# Nanobody design against a Kickxellaceae thiamine-binding domain protein

Target sequence: MYVSGEIQIVPIGADVSFTRYIAKVKTILDASGLQHTMHDSGTNFQGDFALVTRVTEECMQSVMDNGAPRVLCYLKLGARTDKEYAKELPAAEKVKKYLDQQQQEQ

Starting nanobody (the binder): QVQLQESGGGLVQPGGSLRLSCAASGSISSDNWVGWYRQAPGKQREPVAISFRGGGTSYAEPVKGRFTISRDNAQNKVYLQMNSLKPEDTAVYYCWLLNFRAGRSSWGQGTQVTVSS

Here is the predicted structure of the unmutated complex.
């Protein structure tokens, strides 16, 4: 099943900086081949459900392996069959493309 | 850095089968993800099949039920069995390895698969 969503990983009870954990998560996301965009509140993604699930597990495990005794994960998932997912266009670029097309039609 | 070399590509008729092989120059650890990506003309490279560490697999929707990934860690080999091939499967297929300890991916040079009548 192809899914889209957002993941946020929060280390709990760690003595090291939050930035170190975010760097580990980004390294895993970049290397995994999962289509994603990291932002201040988490990471937007889309891909196969099995890939998303294993990347999530690897990110959580990495955070704990690097010194956090607990990890909290917020995972939002969606799936649809009525339209195709946008491959590489972030939402802001979709809006810009729509506005550009309206100008050409006028 | 592990070097990867693909083989088994070629020309095949629709409905046919191919088996891709990937030989690694170094040890494939049970802690690695291994897999296959493909790149069709004019498209970006996309994941096709992944074998996770500890077991489990992921397949792209267009190939589910037709393609099967397997791995032989003792022989340092990765395989992709491709059945019921379609013209849309025409692409360069790349072997891929992810080392989580190093945070580094390794790629093969690719093998061409062409599905045409």
């Amino acid at each position: 099943m192809y899914v889209s969503g957002e993941i946020q990983i929060v280390p709990i009870g760690a003595d090291v900086s939050f930035t170190r954990y975010i760097a580990k998560v980004k390294t895993i996301l970049d290397a995994s081949g999962l289509q994603h965009t990291m932002h201040d509140s988490g990471t937007n993604f889309q891909g196969d459900f099995a890939l998303v699930t294993r990347v999530t597990e690897e990110c959580m495990q990495s955070v704990m392996d690097n010194g956090a005794p607990r990890v909290l994960c917020y995972l939002k998932l969606g799936a649809r069959t009525d339209k195709e997912y946008a491959k590489e266009l972030p939402a802001a670029e979709k809006v810009k493309k729509y506005l550009d097309q309206q100008q050409q039609e006028q | 850095q592990v070097q990867l070399q693909e083989s088994g590509g070629g020309l095949v008729q629709p409905g046919g089968s191919l088996r891709l092989s990937c030989a690694a120059s170094g040890s494939i650890s049970s802690d690695n993800w291994v897999g296959w990506y493909r790149q069709a003309p004019g498209k970006q490279r996309e994941p096709v099949a992944i074998s996770f560490r500890g077991g489990g697999t992921s397949y792209a929707e267009p190939v589910k039920g037709r393609f099967t990934i397997s791995r032989d860690n003792a022989q340092n080999k990765v395989y992709l069995q491709m059945n019921s091939l379609k013209p849309e499967d025409t692409a360069v297929y790349y072997c891929w390895l992810l080392n989580f300890r190093a945070g580094r991916s390794s790629w093969g040079q690719g093998t061409q698969v062409t599905v045409s009548s």

The site on this thiamine-binding protein domain-containing protein was mostly helical. One stretch included Lys24, Thr27, Ile28, Ala31 and Ser32, and another included Leu51, Arg54, Val55, Glu58, Ser62, Asp65 and Asn66, with Asp48 on a nearby strand. Every structure and binding effect reported here was computed, not measured. Numbering is sequential along each chain rather than by an antibody scheme. Mutations always refer to the binder, and each trial modified the running best.

Trial 1. W33Y/S58D changed CDR1 Trp33, which lay against target Leu51, Arg54, Val55 and Glu58 and hydrogen-bonded to Glu58, and CDR2 Ser58, which touched target Leu51 and hydrogen-bonded to Asp48. With these mutations, predicted binding came out far weaker than for the starting design. The variant could not be placed reliably. Tyrosine covers less surface than tryptophan, and the new aspartate may have repelled target Asp48.

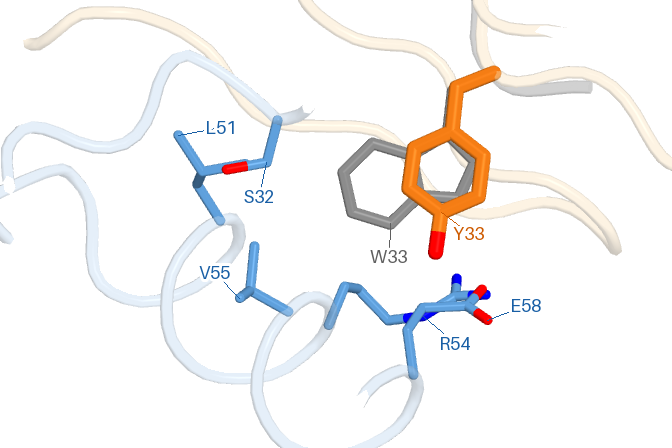
W33Y overlaid on the earlier pose near target Leu51, Arg54 and Glu58, with the old side chain gray, the new one orange and target residues blue. The close-ups each come from a single predicted structure, whose polar contacts are dashed; a bond that most other predictions lack is treated as absent in the text.

Trial 2. W33S/Y59R replaced Trp33 again, along with CDR2 Tyr59, which grazed target Asp48. Following this change, the modelled complex showed severely impaired binding. No dependable pose emerged, plausibly because serine cannot fill the space of an indole ring.

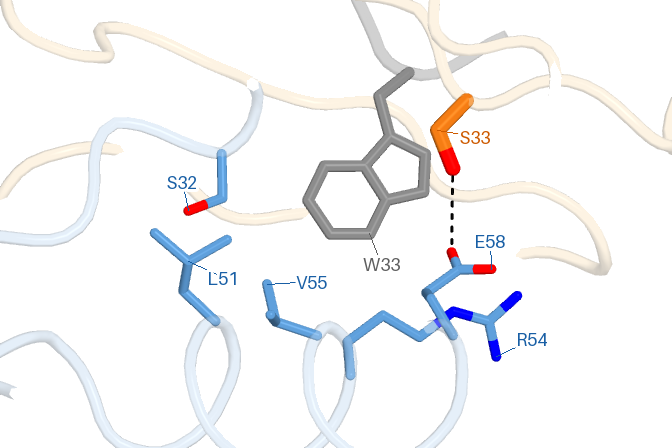
W33S beside target Leu51, Arg54, Val55 and Glu58.

Trial 3. G55F/S58T altered Ser58 and CDR2 Gly55, whose backbone hydrogen-bonded to target Arg54. This binder was predicted to hold the target much more loosely. Its position was uncertain. Phenylalanine may have distorted a turn that needed glycine's flexibility, or threonine's extra methyl may have fitted poorly.

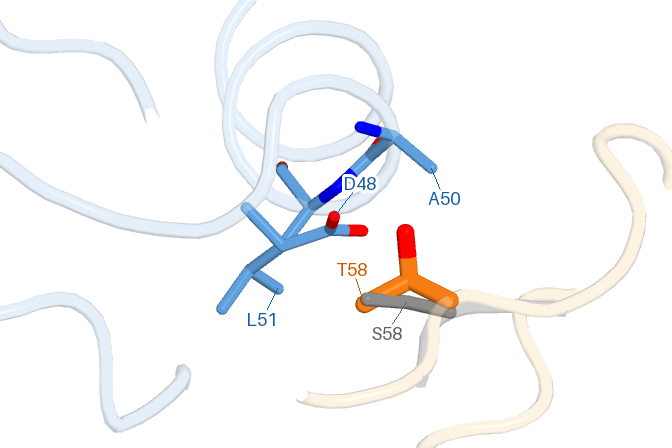
S58T overlaid on the earlier pose near target Asp48, Ala50 and Leu51.

Trial 4. W33Y/F52L shrank both Trp33 and CDR2 Phe52, which rested on target Ala50, Leu51 and Arg54. With this pair, computed binding came out far weaker. The model found no convincing arrangement, perhaps because both mutations removed aromatic surface from the same target helix.

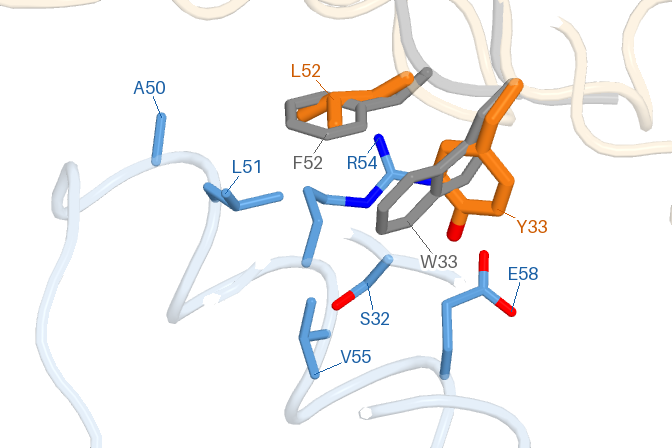
W33Y/F52L overlaid on the earlier pose near target Leu51, Arg54 and Glu58.

Trial 5. W33Y/S58V revisited the Trp33 contacts around target Glu58 and the Ser58 bond to target Asp48. Following these mutations, predicted binding was greatly impaired. The pose was again unresolved. Valine cannot make serine's hydrogen bond, but replacement of Trp33 was the common thread with trials 1, 2 and 4.

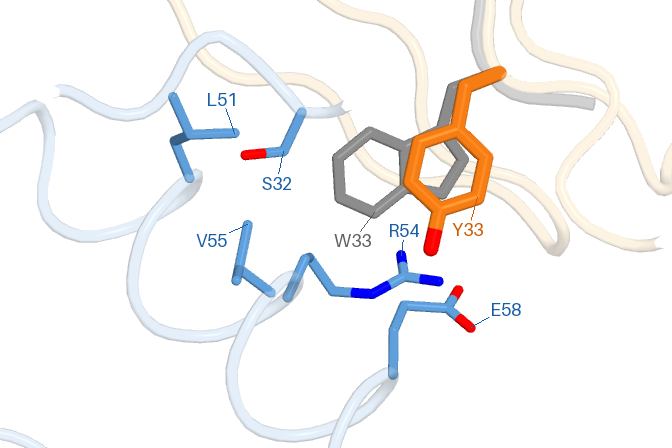
W33Y overlaid on the earlier pose near target Leu51, Val55 and Glu58.

Trial 6. F52Y/L98Y added a hydroxyl to Phe52, beside target Leu51 and Arg54, and enlarged CDR3 Leu98, which touched target Ala31. The variant was expected to bind much more loosely. No trustworthy structure showed why, though tyrosine may have been too bulky or polar for position 98.

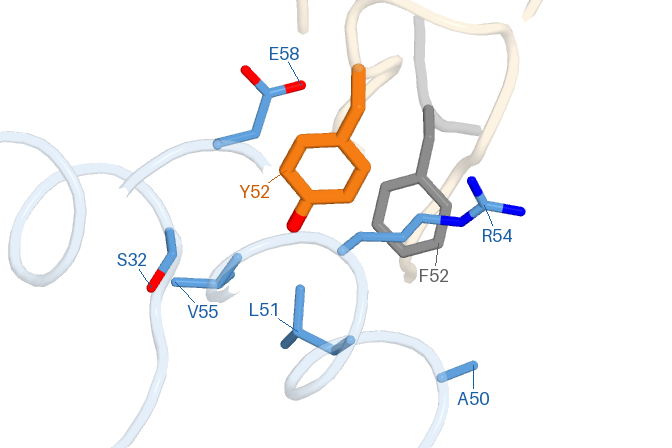
F52Y beside target Ala50, Leu51 and Arg54.

Trial 7. L98H/S105H changed Leu98 and CDR3 Ser105, which only brushed target Ala31. With both histidines, predicted binding came out weaker. Placement was unreliable, but a polar ring at position 98 probably suited the alanine's methyl group less well than leucine did.

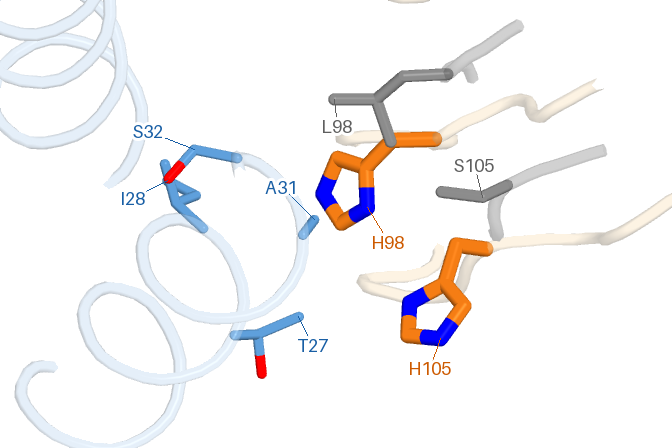
L98H/S105H near target Thr27, Ile28 and Ala31.

Trial 8. F100L/G103Y changed two CDR3 residues: Phe100, which lay on target Ile28 and Glu58, and Gly103, which skimmed target Thr27. Following this pair, the modelled complex showed improved binding, and it became the running best. Leu100 kept the Ile28 contact. Tyr103 lay across target Lys24, Thr27, Ile28 and Ser62 and hydrogen-bonded to Ser62 and Asn66. The pose shifted, taking binder Trp33 from target Leu51, Arg54 and Val55 to Ile28, Ala31 and Ser32. A ring bridging both helices plausibly helped, although neither mutation was tested alone.

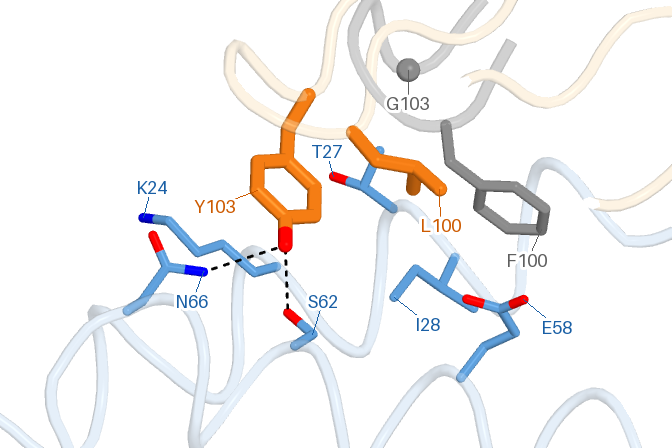
F100L/G103Y among target Lys24, Ile28, Ser62 and Asn66.

Trial 9. F52Y/L98I altered Phe52, now resting on target Arg54, and Leu98, now only lightly touching target Thr27 and Ala31. This binder was predicted to hold the target far more loosely than the running best. No reliable pose was found, and the earlier contacts did not explain so large a loss from such conservative changes.

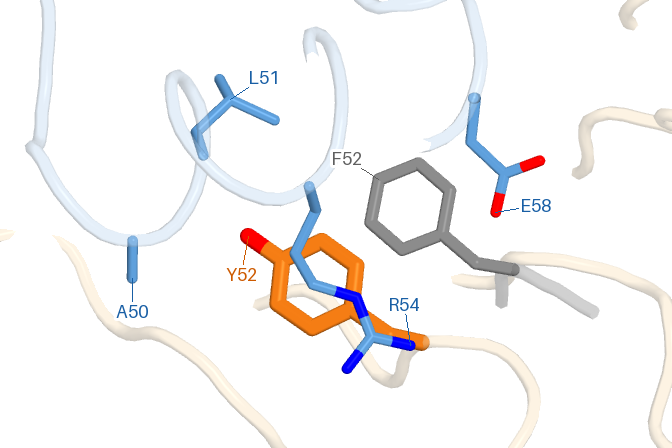
F52Y near target Leu51, Arg54 and Glu58.

Trial 10. S58H/S105L replaced Ser58, by now marginally in contact with target Leu51, and Ser105, which had no consistent partner. With these mutations, computed binding came out stronger, and both were carried forward. His58 settled against target Leu51 and Leu105 against target Ala31. Binder Leu98 engaged target Ile28 and Ala31, and a hydrogen bond from framework Tyr37 moved from the target backbone at Ala31 to Gly33. Binder Trp33 left target Ala31, and Tyr103 left target Thr27. The larger side chains probably covered nonpolar surface that the serines could not reach.

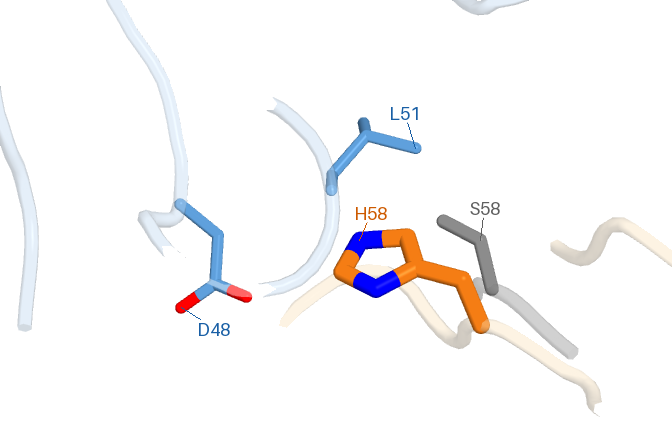
S58H beside target Asp48 and Leu51.

Trial 11. R53S/L98F changed Leu98, on target Ile28 and Ala31, and CDR2 Arg53, which formed salt bridges with target Glu58 and Asp65 and a backbone hydrogen bond to Arg54. Following this change, predicted binding was impaired. Ser53 kept only the backbone bond, and binder Trp33 lost its hydrogen bond to target Glu58. Phe98 retained leucine's contacts and added target Thr27, so the missing charge pairing was the likelier cause.

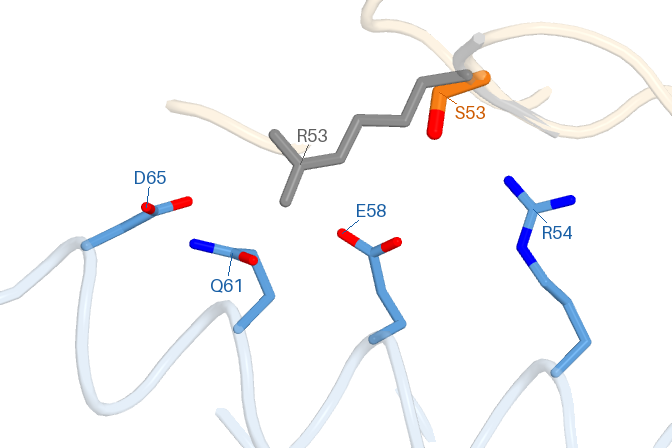
R53S near target Arg54, Glu58 and Asp65.

Trial 12. F52Y/L98I was tried on the updated running best, where Phe52 touched target Leu51 and Arg54, and Leu98 touched target Ile28 and Ala31. The variant was expected to bind far more loosely. Tyr52 lost Leu51, Ile98 traded Ile28 for Thr27, and binder Leu100 lifted off target Ile28 and Glu58. Isoleucine branches nearer the backbone than leucine, which may have disturbed the fit of CDR3.

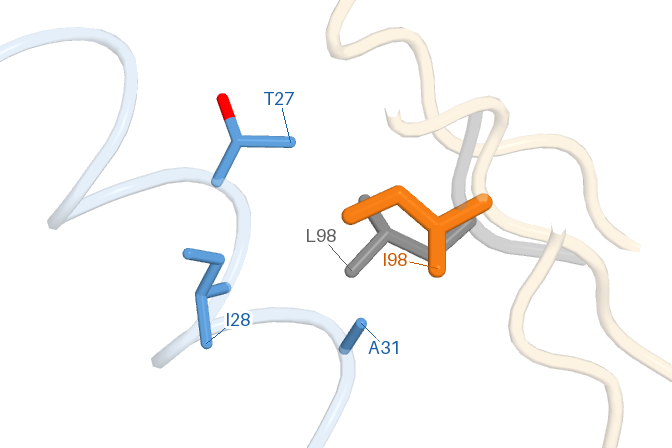
L98I near target Thr27, Ile28 and Ala31, with the earlier binder overlaid on the new pose.

Trial 13. L98V/Y103Q shortened Leu98 and replaced Tyr103, which contacted target Lys24, Ile28 and Ser62 and hydrogen-bonded to Asn66. With this pair, predicted binding came out far weaker. Val98 reached only target Ala31, and Gln103 only target Ala23 and Lys24. Both had left Ile28 and the link to Asn66 was gone, suggesting that nonpolar coverage and the bridge between helices had suffered together.

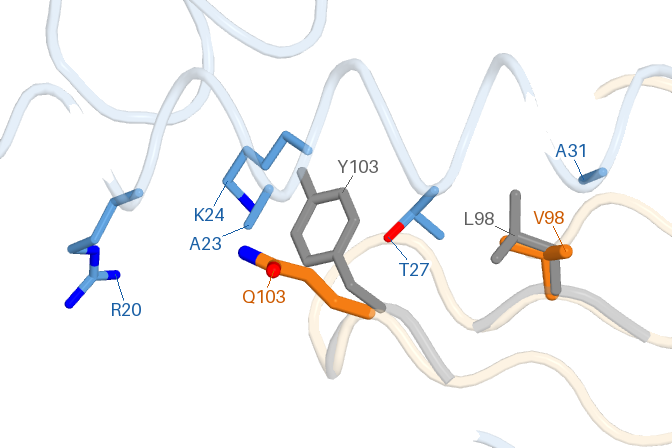
L98V/Y103Q near target Ala23, Lys24 and Ala31, with the earlier binder overlaid on the new pose.

Trial 14. F52L/R53S replaced Phe52, on target Leu51 and Arg54, and the salt-bridging Arg53. Following these mutations, the modelled complex showed severely impaired binding. Leu52 kept both contacts and Ser53 hydrogen-bonded to target Arg54, but the salt bridges vanished. So did the hydrogen bonds from binder Trp33 to target Glu58 and from Tyr103 to target Asn66. As in trial 11, arginine's charge was probably missed.

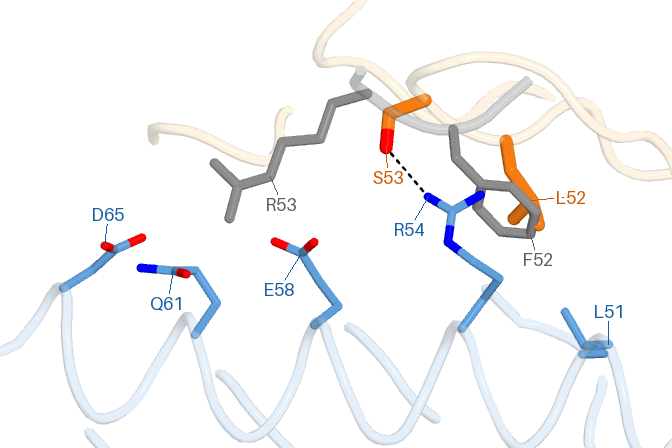
F52L/R53S near target Leu51, Arg54, Glu58 and Asp65.

Trial 15. F52Y/L100F altered Phe52 again and restored phenylalanine in place of Leu100, which lay on target Ile28 and Glu58. This binder was predicted to hold the target about as tightly as the running best, which was retained. Phe100 kept both contacts, while Tyr52 touched only target Arg54. Binder Trp33 lost its bond to target Glu58, and Tyr37 gained one to the target backbone at Ala31. Unless the mutations offset each other, Tyr52 was tolerable, pointing to position 98 in trials 6, 9 and 12.

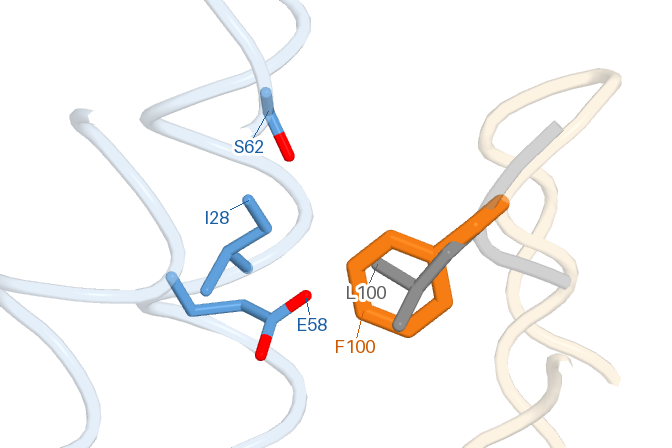
L100F beside target Ile28, Glu58 and Ser62.

Trial 16. Y103F/L105F removed the Tyr103 hydroxyl, which bonded to target Asn66, and enlarged Leu105, on target Ala31. With this pair, computed binding came out weaker. Phe103 kept the ring contacts and added target Thr27, and Phe105 still touched Ala31. The lost hydrogen bond was a likely cause, though extra bulk at position 105 could have contributed.

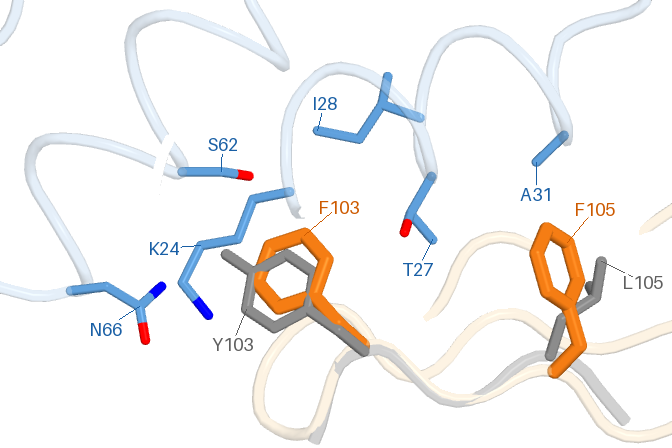
Y103F/L105F near target Ile28, Ala31 and Asn66, with the earlier binder overlaid on the new pose.

The best design overall came from trial 10 and carried S58H/F100L/G103Y/S105L. Its interface was modelled with confidence, and its predicted binding was far stronger than at the start.

Final sequence: QVQLQESGGGLVQPGGSLRLSCAASGSISSDNWVGWYRQAPGKQREPVAISFRGGGTHYAEPVKGRFTISRDNAQNKVYLQMNSLKPEDTAVYYCWLLNLRAYRLSWGQGTQVTVSS

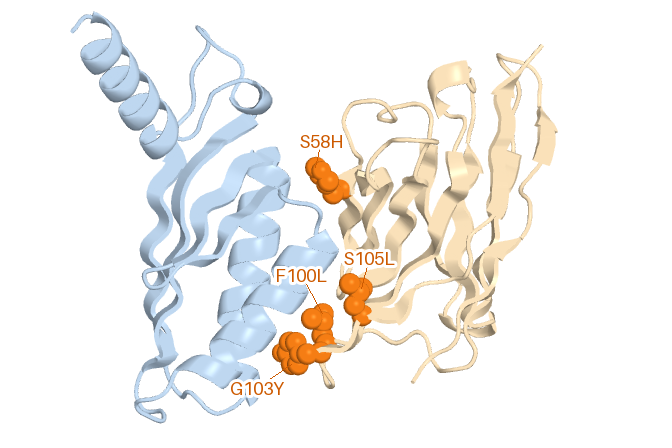
The final complex, with the target pale blue, the binder pale orange and side chains that differ from the start as orange spheres.

Because mutations came in pairs, preferences at single positions remained inferences. The predictions favored nonpolar coverage of target Ile28 and Ala31, supplied by binder Trp96, Leu98 and Leu105, with either leucine or phenylalanine at position 100. Target Leu51 suited the rings of binder Phe52 and His58, while framework Tyr37, Pro47 and CDR2 Ile50 met the target around Ser32 and Gly33.

Three binder residues appeared to combine surface contact with specific polar pairing. Trp33 offered a large ring and a hydrogen bond to target Glu58, Arg53 a long positive side chain for target Glu58 and Asp65, and Tyr103 a ring spanning the helices with a hydroxyl for target Asn66. The predictions favored keeping all three, and avoiding smaller residues at 33, loss of charge at 53, loss of tyrosine at 103, and polar or β-branched replacements for Leu98.